# An antibody Fv against a Cyanovirin-N domain-containing protein

The starting design is an antibody Fv whose loops sit mainly against strands of its target, a Cyanovirin-N domain-containing protein from Dikarya. All structures and binding effects here are model predictions, and experiments might show otherwise.

Target sequence: MQFNRLTLLIAAAALTGLSQAYVVQLYTGTECTGDSWERNVWDNTCAHEKGFQSFRMTTNGGSLQLMTIYSPQACAGVSTFQGCVTGVNSITLGQCFNAVNGAGGSNALSSYSSAAHCPN

Starting design: VH: EVQLVQSGAEVKKPGSSVKVSCKASGGSFRDYAISWVRQAPGQGLEWMGVISLIFDNINYAQKFQGRVTITADESTSTAYMELSSLRSEDTAVYYCARANILGADTSGFEYWGQGTLVTVSS VL: NFMLTQPHSVSESPGKTVTISCTRSSGSIGSNYVQWYQQRPGSAPTTVIYDDNKRPSGVPDRFSGSIDSSSNSASLTISGLKTEDEADYYCQSFDHDVNYKVFGGGTKLTVL

The two are predicted to dock like this:
């Protein structure tokens, strides 16, 4: 049995649904202290990062994107933070959040569109 | 042990298409991203694109956008790369490579296929 | 978009130490992990360093990776050089602005 799923009519469908990224500033310390760097996290990806303990979101992504932050086994690890990038009760731009657990900091972020978790 | 076994060498004429297969064994096929990387004779490695089934994501390098199609058949644990409108500069060895971290498509590669030589000549 | 620049070739005698550099053209080398691959003639690449400085199982501890933020570069260091280390070496990183993997141009290591 062949997994030749629709050679996805990408030429037509892709023009209507651009992939979006949220953007974060990641910090080595808690409370957005220490060294920092910027990371775009594209929807439907798992970004494997160097160790960080806190972040600010500097650019929203798309309306359904759910941010999840993990430790210690990248996107197979335990969630250290989760929140919607837009909408009611979403992550506030520029607000600092810690992303740590009892074992320490985080090493990955994902974006995944979820209407169930992040309704419009 | 994870292995990536690719289809055999191909000789193609300009303007045609080639489809290279990459069969994975010894692991969870769905959980790891598969990239395609090519190497022209005497040249370096060039990333072409990636498929991630766990995230329903396909991404192509800009250079190949519109000519490359990456697909996968989960039931046979096989990834495919098809390159159309072939030119002589597409003569290269084509590799599939698998990410080393479950769920992460930005990680490096742990496993590489043996390579598939595609020769484009008149 | 950034490039990774490696020397075209390096050489050294058996038993000695060689260092191969990988310089990032824009943005910080420290922004993304660096991998190193070894490719022997006629063979597929294999991973010798991942995540800047970690070795896969089976890679000897004489292979090491490092990051130097002041020169904006990564380095692969091979000590106790053996003739079987003669190969091409590629660094690789990730460009998060365009969501692509980026390879260095490669370095031919000759063991004389």
């Amino acid at each position: 049995m062949q997994f030749n799923r629709l050679t996805l009519l990408i030429a037509a469908a892709a023009l209507t649904g651009l992939s979006q990224a949220y953007v974060v500033q990641l910090y080595t310390g808690t409370e957005c202290t220490g060294d920092s760097w910027e990371r775009n996290v594209w929807d439907n990806t798992c970004a494997h990062e160097k160790g960080f303990q806190s972040f600010r979101m500097t650019t929203n992504g798309g309306s359904l994107q759910l941010m999840t932050i993990y430790s210690p086994q990248a996107c197979a690890g335990v969630s250290t933070f989760q929140g919607c990038v837009t909408g009611v009760n979403s992550i506030t731009l520029g607000q600092c959040f810690n992303a740590v657990n009892g074992a320490g900091g985080s090493n990955a972020l994902s974006s995944y569109s979820s209407a169930a978790h992040c309704p419009n | 042990e994870v292995q990536l076994v690719q289809s055999g060498a191909e000789v193609k004429k300009p303007g045609s298409s080639v489809k290279v297969s990459c069969k994975a064994s010894g692991g969870s096929f769905r959980d790891y991203a598969i990239s395609w990387v090519r190497q022209a004779p005497g040249q370096g490695l060039e990333w072409m694109g990636v498929i991630s089934l766990i995230f329903d994501n396909i991404n192509y390098a800009q250079k190949f956008q519109g000519r490359v199609t990456i697909t996968a058949d989960e039931s046979t644990s096989t990834a495919y790369m098809e390159l159309s409108s072939l030119r002589s500069e597409d003569t290269a060895v084509y590799y599939c490579a698998r990410a080393n971290i479950l769920g992460a498509d930005t990680s490096g590669f742990e496993y590489w296929g043996q390579g598939t030589l595609v020769t484009v000549s008149s | 978009n950034f490039m990774l620049t490696q020397p075209h070739s390096v050489s050294e005698s058996p038993g000695k130490t060689v260092t191969i550099s990988c310089t990032r053209s824009s943005g910080s080398i420290g922004s993304n992990y660096v991998q190193w691959y070894q490719q022997r003639p006629g063979s597929a690449p294999t991973t010798v360093i991942y995540d800047d400085n970690k070795r896969p199982s089976g890679v000897p501890d004489r292979f090491s990776g490092s990051i130097d933020s002041s020169s904006n570069s990564a380095s692969l260091t091979i000590s106790g050089l053996k003739t079987e280390d003669e190969a091409d070496y590629y660094c690789q990183s990730f460009d998060h602005d365009v969501n692509y993997k980026v390879f260095g141009g490669g370095t031919k290591l000759t063991v004389l």

Numbering is sequential along each chain. Binder residues are marked heavy or light, and all others belong to the target.

Heavy CDR-H2 rests around N44, while heavy CDR-H3 follows T45 through H48, hydrogen bonding to the target's backbone. Light CDR-L3 meets E38, R39, N40 and W42, and the other light loops converge on K50.

## Light N32W and light H96S

Light N32 grazes R39 and K50, while light H96 lies against R39 and hydrogen bonds with E38, N40 and W42. What happens if they become tryptophan and serine?

The predicted effect is negative, so the starting design remains the incumbent. The candidate cannot be placed reliably on the target, leaving the cause open.

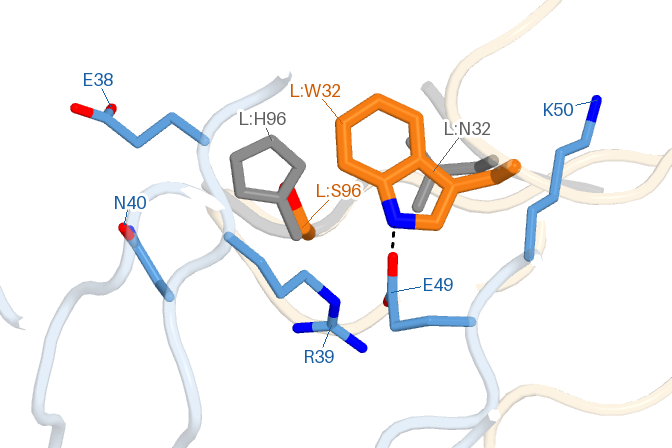
Light H96S and light N32W near E38, R39, N40, E49 and K50, with old side chains gray, new ones orange and target residues blue. Each close-up shows one of several predicted models, with close polar atoms joined by dashes; a bond that most other predictions lack is treated as absent in the text.

## Heavy L53M and light Y33A

Heavy L53 has no consistent partner, whereas light Y33 spreads across H48, E49 and K50. How do methionine and alanine fare in their places?

The pair is predicted to be deleterious. No dependable pose emerges, though losing the ring's broad surface is a plausible cause.

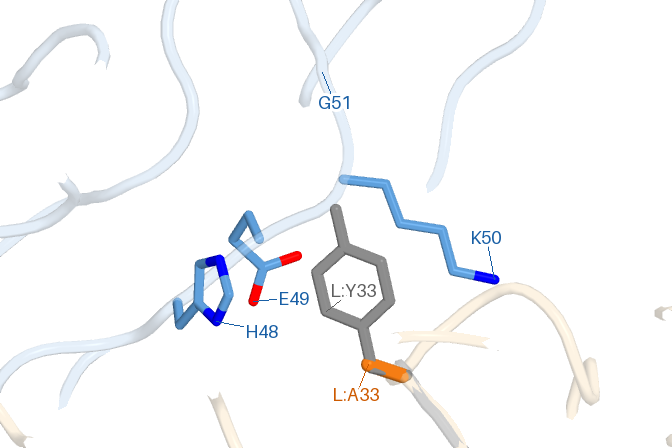
Light Y33A, overlaid on the earlier pose, beside H48, E49, K50 and G51.

## Heavy T106D and light S31V

Heavy T106 hydrogen bonds to the backbone of C46 and H48, and light S31 brushes W37 and E49. What do aspartate and valine do here?

This candidate is predicted to be beneficial and becomes the incumbent. Heavy D106 forms a salt bridge with R39, lies against A47 and H48, and keeps the H48 backbone bond. Light V31 stays peripheral. Elsewhere, heavy D56 gains a hydrogen bond to Y112, and light D51 gains one to H48. Pairing a carboxylate with arginine probably helps, although neither change is tested alone.

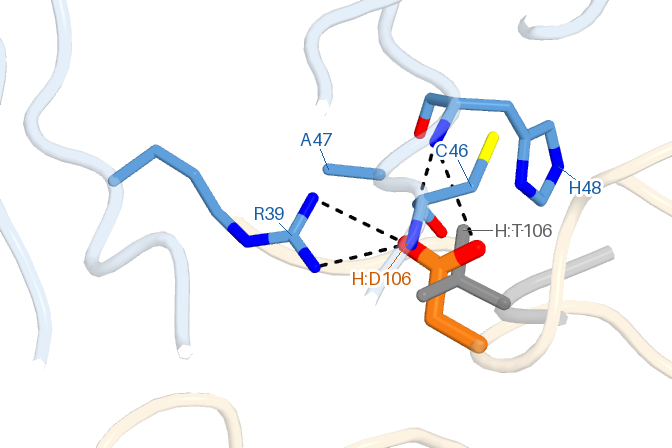
Heavy T106D among R39, C46, A47 and H48.

## Light V31A and light D97S

Light V31 skims E38, E49 and K50, and light D97 hydrogen bonds to N40. What follows from shrinking them to alanine and serine?

The predicted effect is positive, and both changes carry forward. Both new residues make only glancing contact, but light H96 gains a hydrogen bond to N40. Heavy I101 and heavy L102 lose their packing against A74 and A76, respectively. These contacts do not clearly explain the gain.

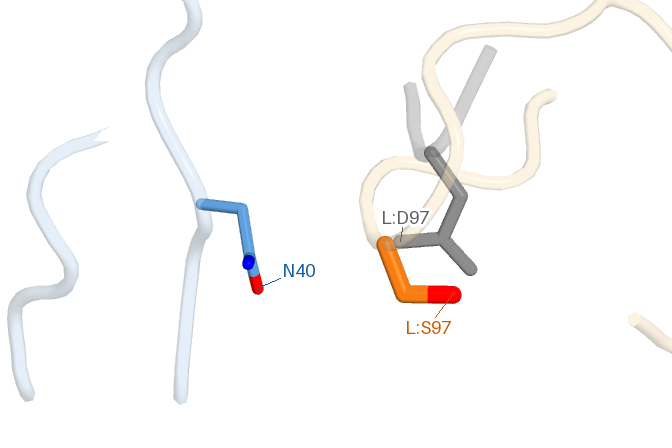
Light D97S beside N40.

## Heavy F55L and heavy I101L

Heavy F55 nestles among N44, T45, C46, C75 and S110, while heavy I101 meets H48. How does leucine serve at both positions?

It is predicted to be deleterious. Heavy L101 still meets H48, but heavy L55 no longer reaches C75 or S110. The pose shifts, and heavy D105 loses its bonds to C46. Leucine may cover this patch less fully than a flat ring does.

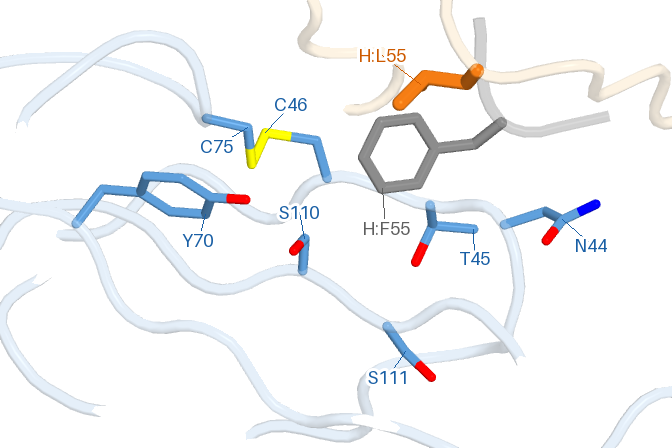
Heavy F55L with N44, T45, C46, Y70, C75, S110 and S111.

## Heavy N57K and heavy D105Y

Heavy N57 leans on N44, while heavy D105 touches T45 and hydrogen bonds to the C46 backbone. What if lysine and tyrosine replace them?

The predicted effect is strongly negative, with no trustworthy pose to inspect. The larger residues may crowd the strand or disrupt bonding to its backbone, but their effects cannot be separated.

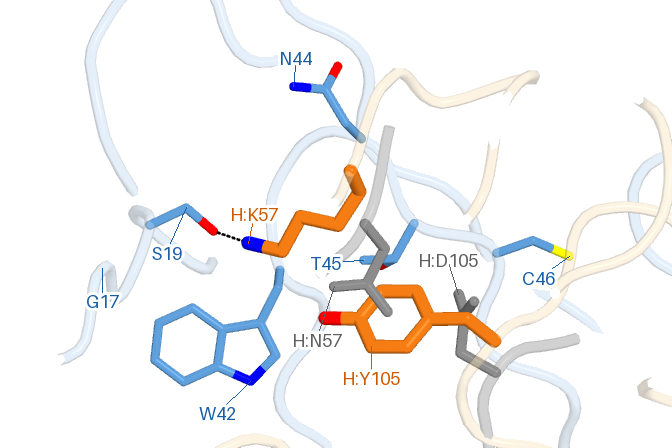
Heavy D105Y and heavy N57K near G17, S19, W42, N44, T45 and C46.

## Light H96D

Light H96 lies along E38, R39 and N40, hydrogen bonding to E38, N40 and W42. What comes of putting aspartate there?

The change is predicted to be beneficial and joins the incumbent. In a shifted pose, light D96 gives up E38, keeps the bonds to N40 and W42, and forms a salt bridge with R39. The gain belongs to this single change, perhaps because a short polar side chain fits well here, with charge as a possible contributor.

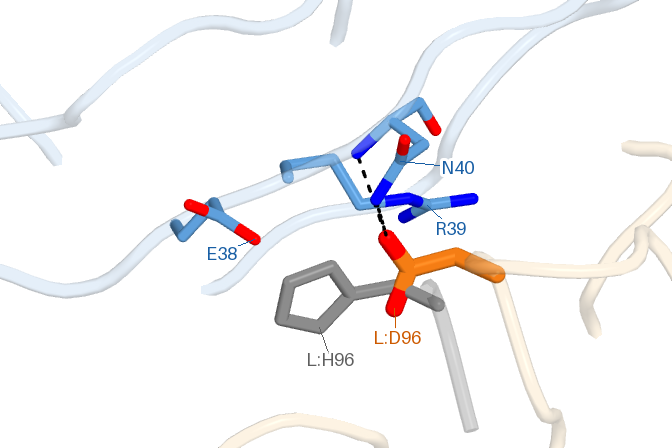
Light H96D beside E38, R39 and N40.

## Heavy L53P and light Y33F

Heavy L53 still lacks a steady contact, and light Y33 covers H48, E49 and K50. Do proline and phenylalanine alter the picture?

The candidate is predicted to be neutral, so the incumbent stays. Heavy P53 finds no partner either, and light F33 covers the same residues despite a shift in pose. This suggests that the ring matters more than its hydroxyl.

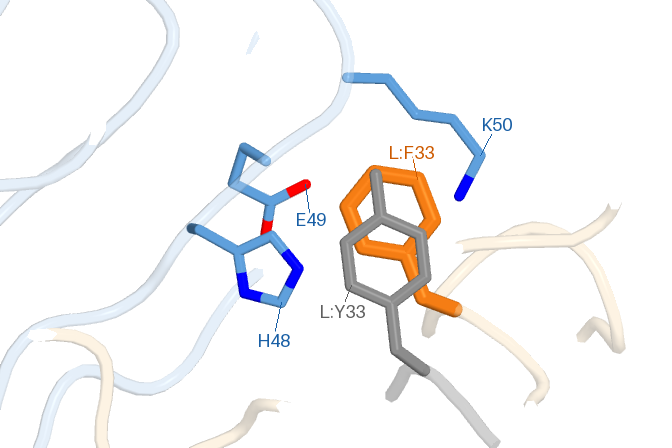
Light Y33F against H48, E49 and K50.

## Heavy I58K and light S97G

Heavy I58 makes no lasting target contact, and light S97 only brushes N40 and W42. What should we expect from lysine and glycine?

The predicted effect is negative. Contacts at both positions are unchanged, and light Y33 even gains a bond to the E49 backbone, so the interface offers no explanation. Glycine might loosen its loop.

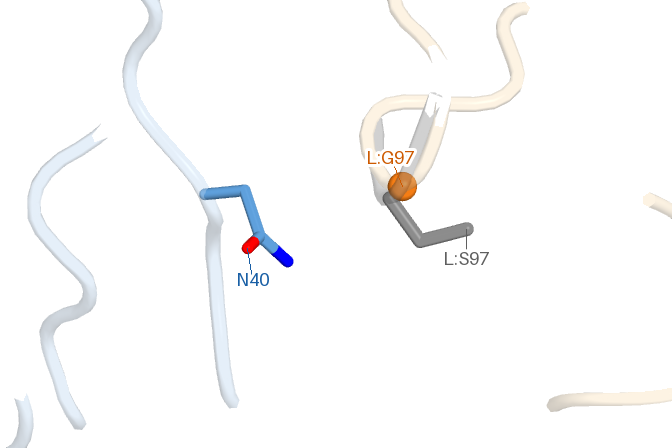
Light S97G near N40.

## Heavy D106F and light S97M

Heavy D106 pairs with R39 and contacts A47 and H48, while light S97 skims N40 and W42. How do the nonpolar phenylalanine and methionine compare?

Together they are predicted to be strongly deleterious. Heavy F106 merely grazes H48, and light M97 stays marginal. The pose moves, breaking the bonds from heavy D105 to C46 and light D51 to H48. The likely cause is a bulky ring that can supply neither a salt bridge nor a side-chain hydrogen bond.

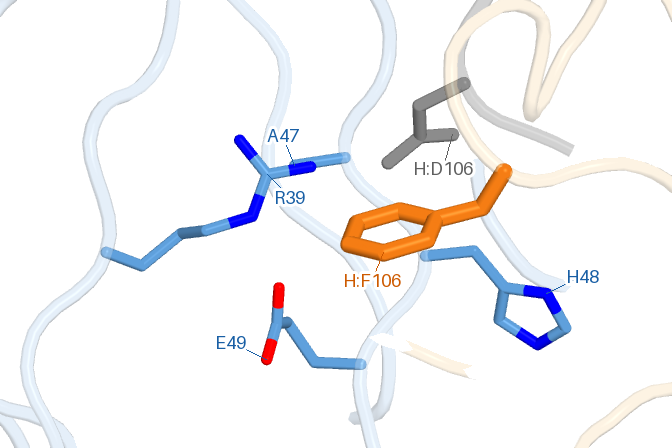
Heavy D106F near R39, A47, H48 and E49, with the old binder overlaid on the new pose.

## Light D96S

Light D96 forms a salt bridge with R39 and hydrogen bonds to N40 and W42. What does serine do in its place?

It is predicted to be neutral, and the incumbent keeps aspartate. Light S96 loses the salt bridge but still rests on R39 and N40, bonding to the N40 backbone and to W42. Small size and polarity therefore seem more important here than charge.

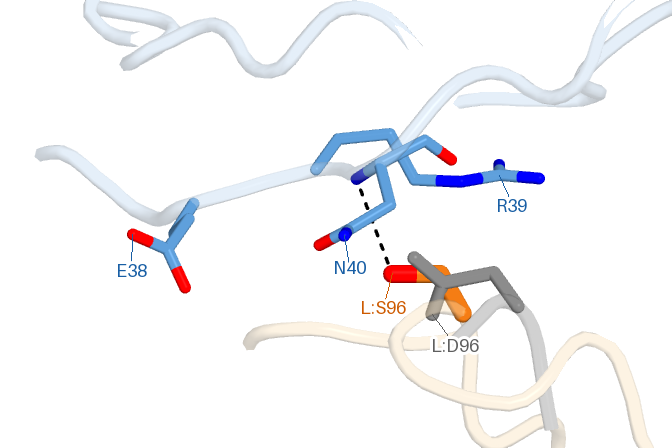
Light D96S beside E38, R39 and N40.

## Heavy I101L and light Y33D

Heavy I101 touches H48, and light Y33 spans H48 through K50. Where do leucine and aspartate take the design?

The predicted effect is negative. Heavy L101 keeps its contact, while light D33 trades the ring's packing for a salt bridge with K50. Hydrogen bonds to C46, H48 and K50 disappear elsewhere. A charge pair apparently cannot replace the ring, although heavy I101L may share the blame.

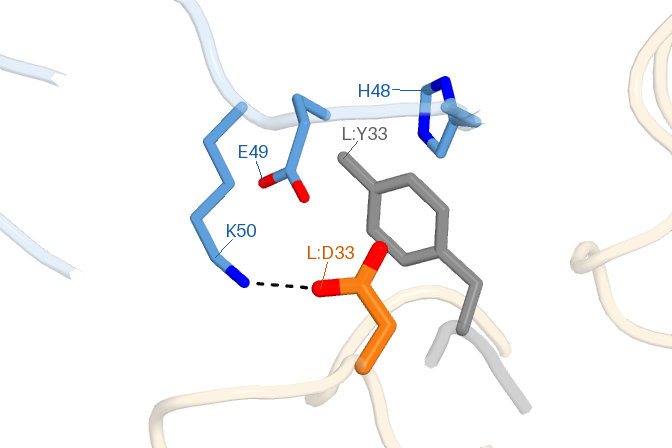
Light Y33D with H48, E49 and K50.

## Light F94W

Light F94 lies against R39. How does the larger ring of tryptophan fare?

This change is predicted to be deleterious. Light W94 hardly reaches R39, the pose shifts, and heavy D105 loses its bonds to C46. The extra bulk probably nudges the antibody out of alignment with the strand.

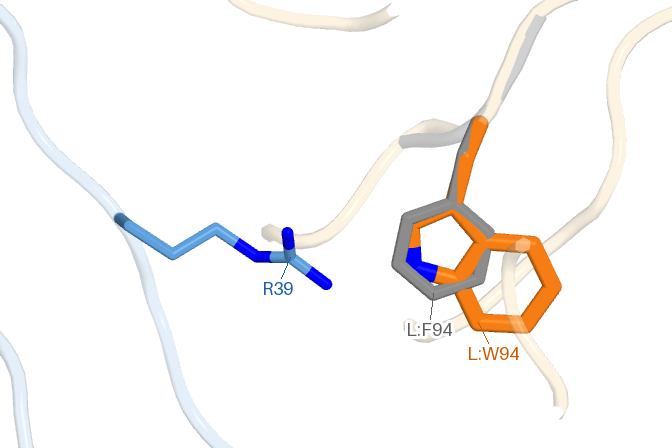
Light F94W beside R39, with the old binder overlaid on the new pose.

## Heavy N57I and heavy I101T

Heavy N57 rests on N44, and heavy I101 on H48. What if the first becomes nonpolar isoleucine and the second polar threonine?

The predicted effect is strongly negative. Both keep their partners, but in the shifted pose heavy F55 leaves S110 and heavy D105 loses its C46 bonds. The cost may lie in these indirect losses.

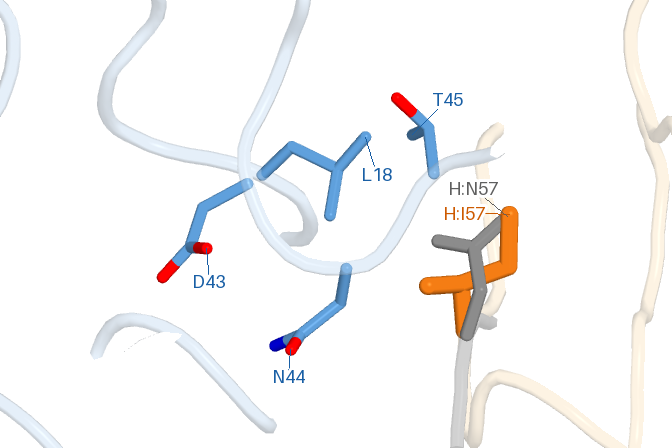
Heavy N57I near L18, D43, N44 and T45.

## Heavy N57T

What happens when heavy N57, resting on N44, changes on its own to threonine?

The candidate is predicted to be deleterious. Heavy T57 still touches N44, while the pose moves and contacts around H48 and E49 rearrange. No clear cause appears, though branching close to the backbone, shared by threonine and isoleucine, may fit poorly.

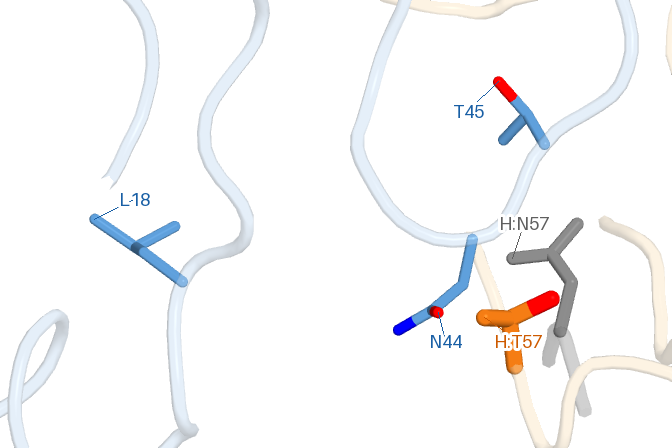
Heavy N57T near L18, N44 and T45.

## What this target wants from a binder

The best design carries heavy T106D with light S31A, light H96D and light D97S. Together, these changes are predicted to be strongly beneficial relative to the start.

Final design: VH: EVQLVQSGAEVKKPGSSVKVSCKASGGSFRDYAISWVRQAPGQGLEWMGVISLIFDNINYAQKFQGRVTITADESTSTAYMELSSLRSEDTAVYYCARANILGADDSGFEYWGQGTLVTVSS VL: NFMLTQPHSVSESPGKTVTISCTRSSGSIGANYVQWYQQRPGSAPTTVIYDDNKRPSGVPDRFSGSIDSSSNSASLTISGLKTEDEADYYCQSFDDSVNYKVFGGGTKLTVL

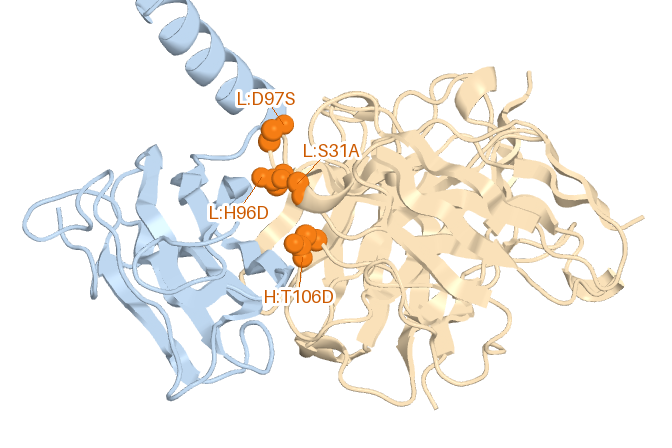
The final complex, with the target pale blue, the binder pale orange and side chains that differ from the start as orange spheres.

The predictions favor compact polar residues along the target's strands: aspartate at heavy 105 for the C46 backbone, aspartate at heavy 106 for R39 and H48, and aspartate or serine at light 96 beside N40. Around these they favor rings, with phenylalanine at heavy 55 near C46 and C75, phenylalanine at light 94 against R39, and tyrosine or phenylalanine at light 33 across H48 through K50. Asparagine remains the preferred residue tried at heavy 57.

They disfavor enlarging light 94 and, judging from paired changes, removing the rings at heavy 55 or light 33 or putting aromatics at heavy 105 or heavy 106. Several unfavorable candidates lose the C46 backbone bonds through changes made elsewhere, so the predictions favor side chains that suit their own neighbors while keeping heavy CDR-H3 aligned with that strand.